# Reading a Nanobody Interface on a Ferredoxin

The target is a thioredoxin-like [2Fe-2S] ferredoxin from Peptostreptococcaceae, or possibly one domain of it.

Target sequence: MKNLNIDICCGARCTMMGAVDLLEKAESFKSVFPDDNIIVQVVPCTQECKGTKTSAAPIVTINNEKMLNATPQKVMEKMMEVLR

The binder is a nanobody, numbered sequentially along its chain.

Starting sequence: QVQLQESGGGLVQPGGSLRLSCAASGTGADLEAMGWYRQAPGKERELVASIILDDFILYAESVEGRFTISRDNVKNTLYLQMNSLKPEDTAMYYCRDERRKSWGQGTQVTVSS

Predicted starting complex, target first:
Amino acid sequence: MKNLNIDICCGARCTMMGAVDLLEKAESFKSVFPDDNIIVQVVPCTQECKGTKTSAAPIVTINNEKMLNATPQKVMEKMMEVLR
Amino acid sequence: QVQLQESGGGLVQPGGSLRLSCAASGTGADLEAMGWYRQAPGKERELVASIILDDFILYAESVEGRFTISRDNVKNTLYLQMNSLKPEDTAMYYCRDERRKSWGQGTQVTVSS
């Protein structure tokens, strides 16, 4: 049994940049890997993407490792590194 | 239990192609979360490619653009199409059911002049 914790930012910019799709993909892993402890949470905006020179959105944290500019491929790759 | 059997390995010249197959059988066999791994002599087993559900495919950086993972749910078979093979691709190749964490027995791929 592996432990996977995923926090997905629910801020407006992160949502606009695709956080909803990331949430849906992460939630689907619960049904694909029922024997692993997968916790998916939506978390408040940390405002890290506000006023920056480079876009940081969407922001996802996986097992306390922050991922900026998250994409479905990056998120799923990291999730599989934890679950395999 | 799910049983996995790889086939399609062999000896091939650099630049050549091979297609590996992994036949899945047994009660409850499905291909929802599958992967190909390889282990070269003296190295740790490493991920080559994985396919999760219908819409998520991962490749190791070293094989991206050359290898293609796919599956046929009617035949319950996972495939790895390997093109532009290099000597560094020489390894024992294993398929894995990522949900059940079960392994096949492996098929040898050797890329040599």

The site is largely helical. The target's Phe29, Val32, Phe33, Met76 and Met80 form a nonpolar patch, bordered by the charged Lys2, Lys25, Asp36, Glu77 and Arg84. Every structure and binding outcome here is computed, and nothing has been measured.

Each mutant is built on, and compared with, the best design so far, called the working design. Substitutions are always in the binder.

## 1. Positions 33, 56 and 99

Problem: Do alanine 33 to leucine, phenylalanine 56 to tyrosine and arginine 99 to glutamate together weaken predicted binding?

Solution: Yes, greatly. Originally, Ala33 in CDR1 meets the target's Phe33, Phe56 in CDR2 meets Met76, and Arg99 in CDR3 lies against Val32 and Pro34, hydrogen-bonding to the Val32 backbone. Glutamate cannot donate that bond, but the mutant has no reliable placement and no single substitution can be blamed.

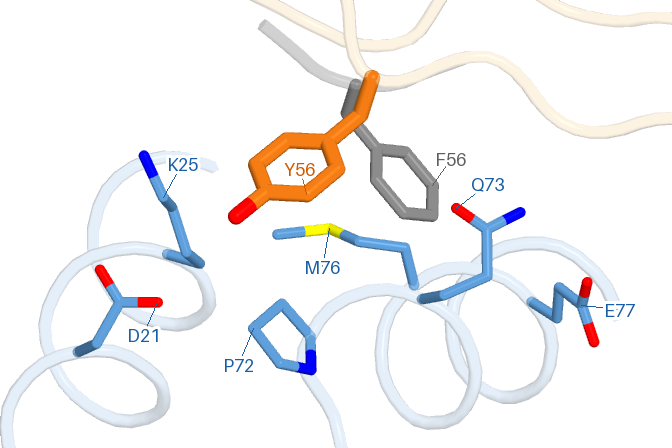
Phenylalanine 56 to tyrosine near the target's Gln73 and Met76, with the old side chain gray, the new orange and target residues blue. These views use one predicted model apiece and draw its polar contacts as dashes; the discussion ignores those that don't recur across predictions.

## 2. Position 33

Problem: Should we expect alanine 33 to aspartate to be a downgrade from the working design?

Solution: Yes, a large one. Alanine's methyl group rests on the target's Phe33, whereas the mutant cannot be docked with confidence. Burying a charge against an aromatic ring is probably costly.

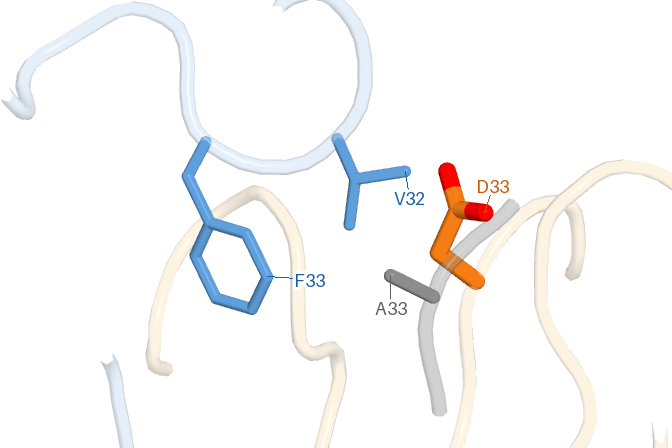
Alanine 33 to aspartate beside the target's Val32 and Phe33.

## 3. Positions 52, 96 and 98

Problem: Predicted gain, loss or no change from isoleucine 52 to threonine, arginine 96 to leucine and glutamate 98 to isoleucine?

Solution: A large loss. Ile52 in CDR2 covers the target's Phe29 and Met80, while in CDR3 Arg96 grazes Arg84 and Glu98 touches Met80. Threonine brings a hydroxyl to a greasy surface and two charges vanish, but the new arrangement is uncertain and the effects are inseparable.

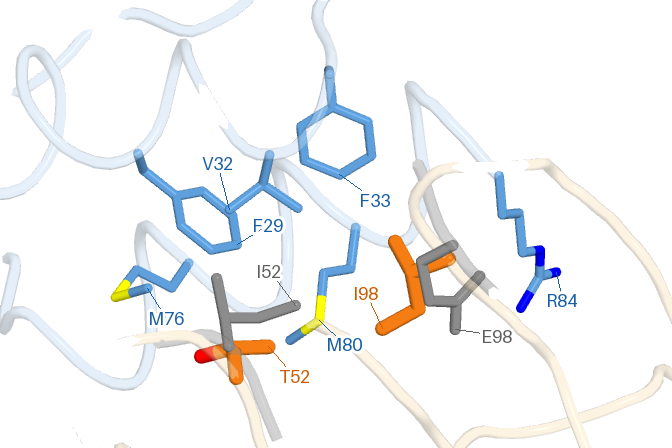
Isoleucine 52 to threonine and glutamate 98 to isoleucine near the target's Phe29, Met80 and Arg84.

## 4. Position 50

Problem: Does serine 50 to glycine make the nanobody a weaker predicted binder?

Solution: Yes, weaker, with no dependable pose. Ser50 in CDR2 only brushes the target's Arg84, so contacts explain little. Glycine may loosen the backbone supporting the loop.

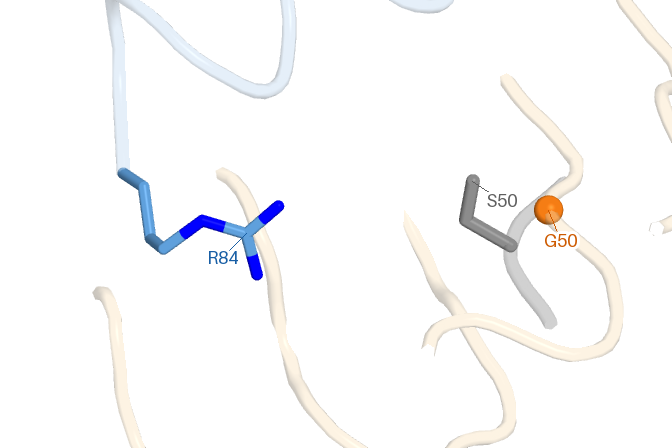
Serine 50 to glycine near the target's Arg84.

## 5. Positions 56, 58 and 98

Problem: Is combining phenylalanine 56 to histidine, leucine 58 to asparagine and glutamate 98 to methionine a predicted downgrade?

Solution: Yes, a steep one. The old residues cover the target's Met76, Glu77 and Met80, with Leu58 in CDR2 touching the last two. Making both CDR2 positions more polar may weaken that cover, though three changes and an unresolved pose leave the cause open.

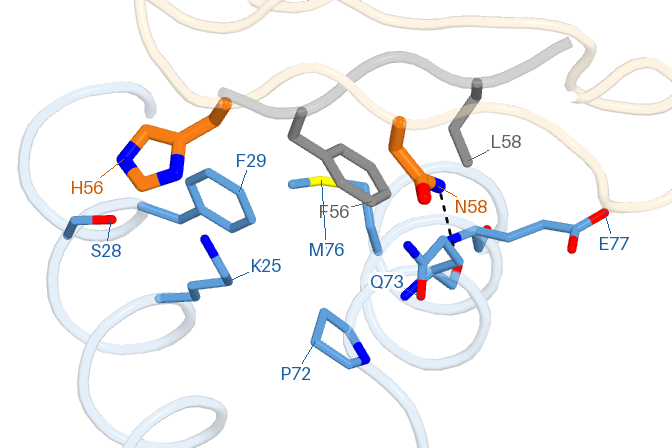
Phenylalanine 56 to histidine and leucine 58 to asparagine near the target's Met76 and Glu77.

## 6. Positions 52, 58 and 98

Problem: Should we expect gain, loss or no change from isoleucine 52 to tryptophan, leucine 58 to tyrosine and glutamate 98 to isoleucine?

Solution: A heavy loss. All three original side chains converge on the target's Met80, and the mutant finds no convincing fit. Two added aromatics could crowd this spot, but losing the glutamate could also matter.

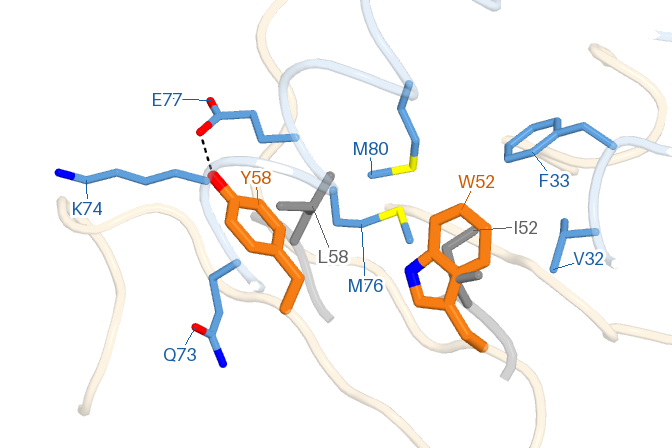
Isoleucine 52 to tryptophan and leucine 58 to tyrosine near the target's Phe33, Glu77 and Met80.

## 7. Position 56

Problem: Does phenylalanine 56 to leucine weaken modelled binding?

Solution: No, it is about unchanged. Leucine keeps the contact with the target's Met76 and also reaches Lys25 and Phe29. An aromatic ring seems unnecessary when another hydrophobic group fills the space. The working design keeps phenylalanine.

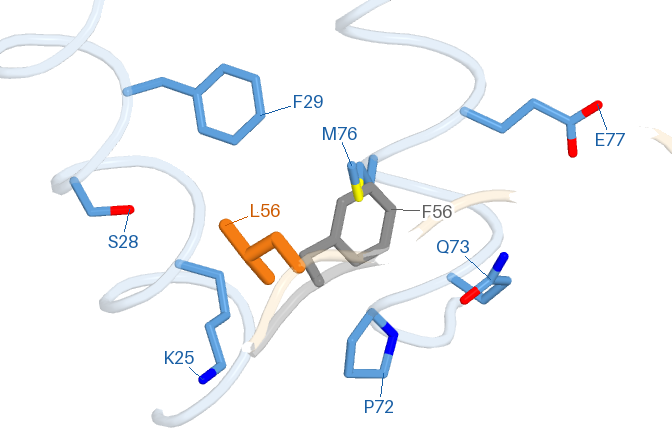
Phenylalanine 56 to leucine among the target's Lys25, Phe29 and Met76.

## 8. Position 57

Problem: Should isoleucine 57 to serine count as a predicted downgrade?

Solution: No, it is essentially a lateral move, and is not kept. Either CDR2 residue only skims the target's Gln73, which probably explains the tolerance. Nearby, the binder's Ile52 picks up Val32 and Phe33, and its Leu53 picks up Ser28, without evident benefit.

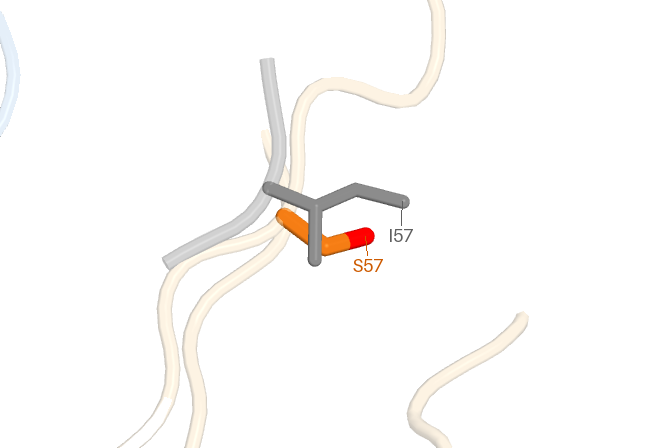
Isoleucine 57 to serine, with no target residue close enough to draw.

## 9. Position 101

Problem: Computed gain, loss or no change from lysine 101 to arginine?

Solution: Gain. Lys101 in CDR3 forms a salt bridge with the target's Asp36 and a hydrogen bond to the Leu83 backbone. Arginine preserves both and adds contact with Lys2, although the binder's Leu58 leaves Met80. Its broad guanidinium group may serve two acceptors more easily. Arg101 joins the working design.

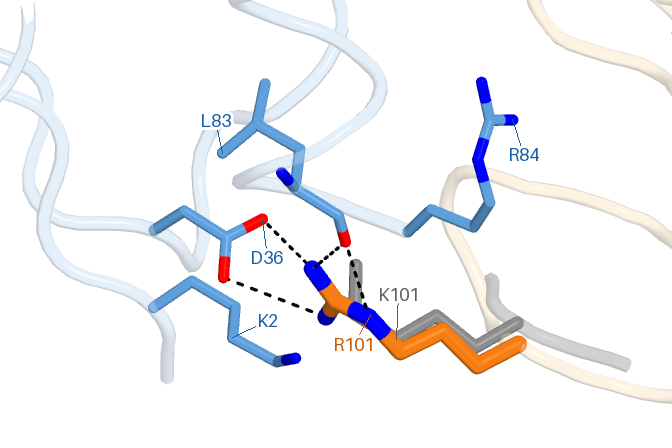
Lysine 101 to arginine among the target's Lys2, Asp36 and Leu83.

## 10. Position 101

Problem: Does arginine 101 to serine give a weaker predicted binder?

Solution: Yes, much weaker. Short, neutral serine loses the target's Asp36, Leu83 and Lys2. New contacts from the binder's Ile52 to Met76 and its Arg99 to Val32 do not compensate, suggesting that reach and positive charge matter here.

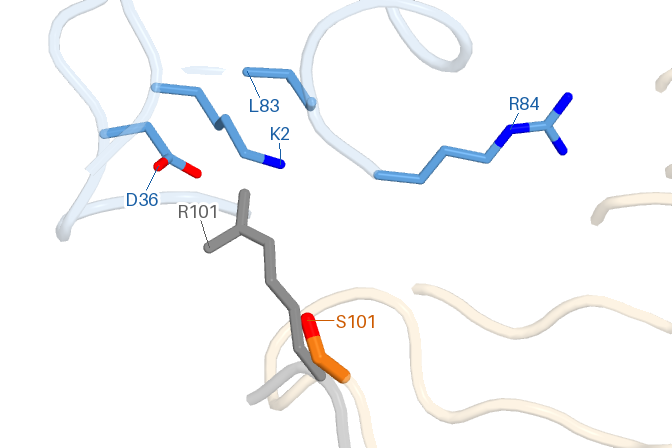
Arginine 101 to serine near the target's Lys2, Asp36 and Leu83.

## 11. Position 33

Problem: Is alanine 33 to leucine, by itself, an expected downgrade?

Solution: Yes, a downgrade. Leucine extends alanine's contact with the target's Phe33 to Val32 and Met80. The binder's Ile52 gains Met76, its Leu53 gains Phe29 and its Asp54 pairs with Lys25, while framework Tyr37 stops lying against Arg84. The added bulk may shift how the nanobody sits, so more contacts need not mean a better fit.

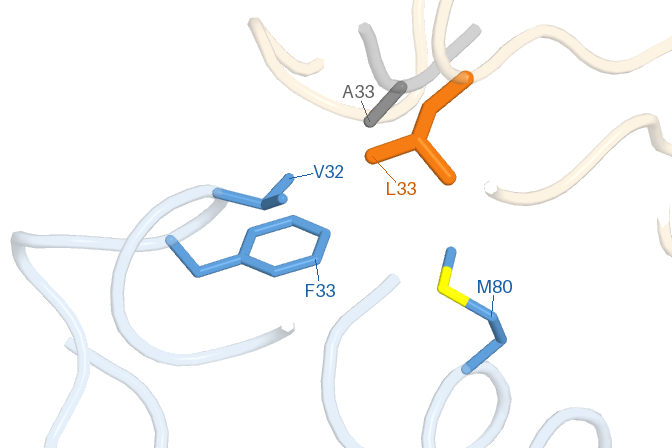
Alanine 33 to leucine against the target's Val32, Phe33 and Met80.

## 12. Position 52

Problem: Predicted gain, loss or no change from isoleucine 52 to valine?

Solution: No real change. Valine, also branched and nonpolar, retains the target's Phe29 and Met80 and adds Val32. The binder's Leu58 regains Met80 while its Tyr37 loses packing with Arg84. One carbon fewer seems tolerable, but the working design stays as it is.

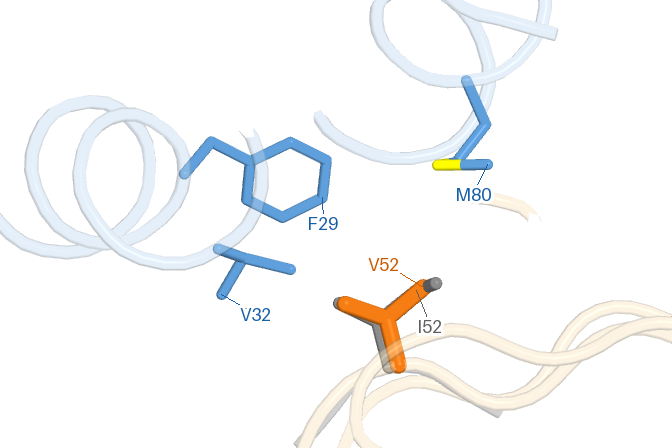
Isoleucine 52 to valine beside the target's Phe29, Val32 and Met80.

## 13. Position 98

Problem: Does glutamate 98 to leucine weaken computed binding?

Solution: Yes, it does. In the working design, Glu98 both touches the target's Met80 and forms a salt bridge with Arg84. Leucine keeps Met80 and adds Phe33, but gives up the bridge, and the binder's Tyr37 again loses packing with Arg84. The charge pair appears worth more than the extra nonpolar contact.

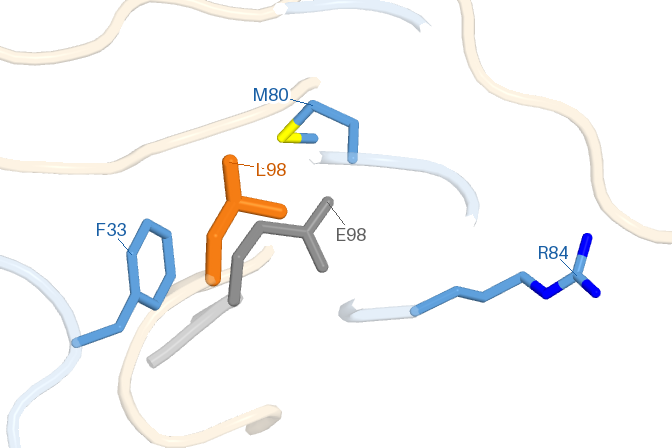
Glutamate 98 to leucine among the target's Phe33, Met80 and Arg84.

## 14. Position 58

Problem: Would leucine 58 to glutamate be a downgrade in the predictions?

Solution: No, an upgrade. Leu58 rests against the target's Glu77. Glutamate keeps that contact and adds a salt bridge to Arg84, which apparently outweighs placing two negative charges close together. Glu58 joins Arg101 in the working design.

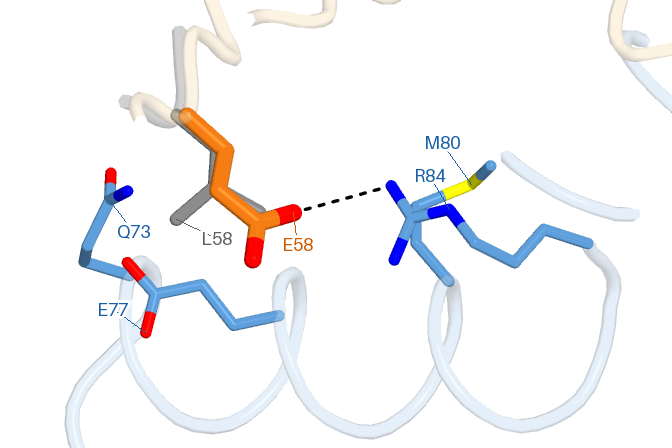
Leucine 58 to glutamate near the target's Glu77 and Arg84.

## 15. Position 101

Problem: Modelled gain, loss or no change from arginine 101 to aspartate?

Solution: A large loss. Arginine bonds to the target's Asp36 and Leu83 despite the like charge of nearby Lys2. Aspartate holds none of them, and the binder's Arg99 slips off Pro34. As with serine, the side chain is probably too short, and it may also repel Asp36.

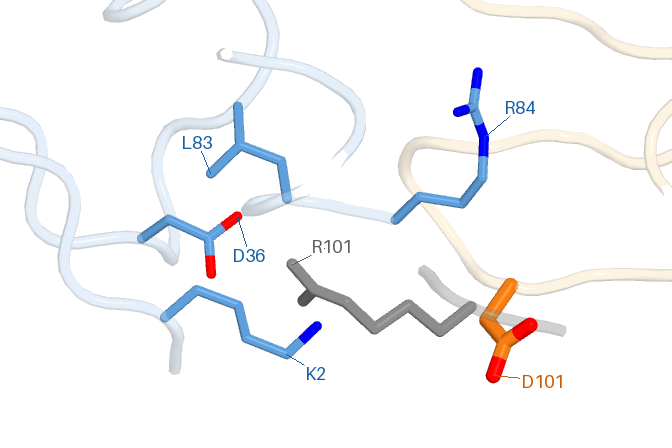
Arginine 101 to aspartate near the target's Lys2, Asp36 and Leu83.

## 16. Position 30

Problem: Does aspartate 30 to asparagine make predicted binding weaker?

Solution: No, it is essentially unchanged. Neither residue at this CDR1 position makes lasting contact with the target, so the charge presumably matters little. Aspartate stays.

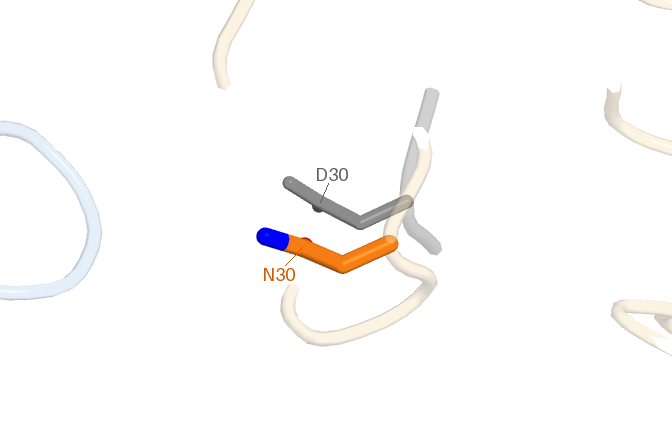
Aspartate 30 to asparagine, with no target residue near enough to show.

## 17. Positions 50, 52 and 53

Problem: Do serine 50 to alanine, isoleucine 52 to valine and leucine 53 to glycine amount to a predicted downgrade?

Solution: No, an upgrade, and all three are kept. Ala50 gives up the hydrogen bond that serine now makes to the target's Arg84. Val52 retains Phe29 and Met80 while trading Met76 for Phe33, and Gly53 loses most of leucine's contact with Val32. The binder's Phe56 gains Met80 as its Arg99 leaves Phe33.

Smaller side chains may let CDR2 settle more comfortably, but the contacts do not clearly explain the gain. Valine alone was neutral in an earlier working design, and no single substitution can take the credit.

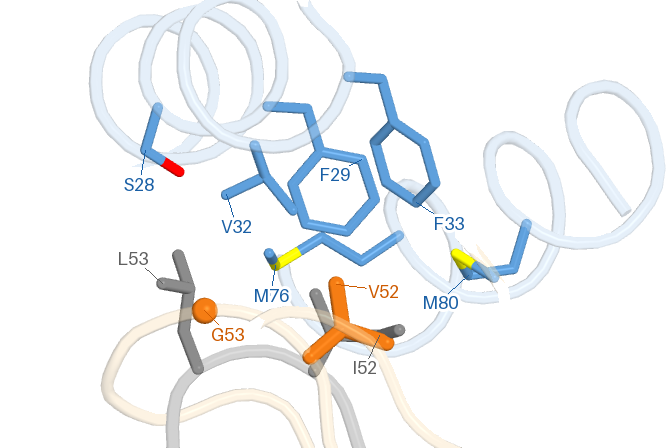
Isoleucine 52 to valine and leucine 53 to glycine near the target's Phe29, Val32, Phe33 and Met80.

## What the target wants

The best design is mutant 17, carrying Ala50, Val52, Gly53, Glu58 and Arg101. It is predicted to be far better than the start, with moderate confidence in its interface.

Final sequence: QVQLQESGGGLVQPGGSLRLSCAASGTGADLEAMGWYRQAPGKERELVAAIVGDDFIEYAESVEGRFTISRDNVKNTLYLQMNSLKPEDTAMYYCRDERRRSWGQGTQVTVSS

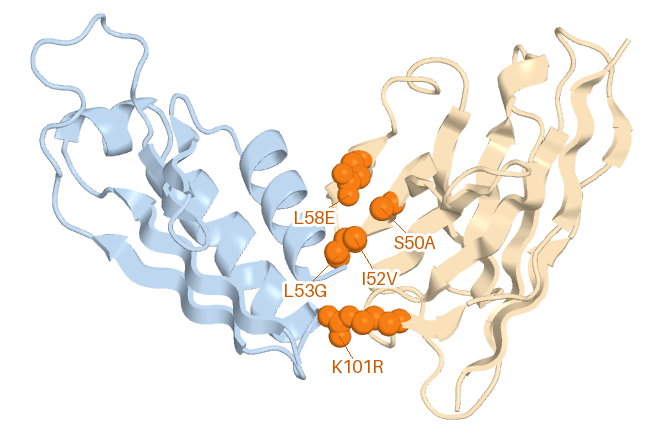
The final complex, with the target pale blue, the binder pale orange and side chains that differ from the start as orange spheres.

The predictions favor modestly sized nonpolar side chains over the target's Phe29, Phe33, Met76 and Met80: alanine at binder position 33, valine or isoleucine at 52, and phenylalanine or leucine at 56. They favor Ala50 and Gly53 as a set with Val52, while the side chains at 30 and 57 seem to matter little.

Around that patch, they favor complementary charges. The binder's Glu58 and Glu98 pair with the target's Arg84, which framework Tyr37 and Leu47 also touch. Position 101 needs a long, positive side chain, preferably arginine, to reach Asp36 and the Leu83 backbone. The binder's Asp55 pairs with Lys25 and its Arg99 bonds to the Val32 backbone, though neither is tested alone.

The predictions argue against bulk or negative charge at 33, glycine at 50, a short side chain at 101, and trading the salt bridge at 98 for more nonpolar contact.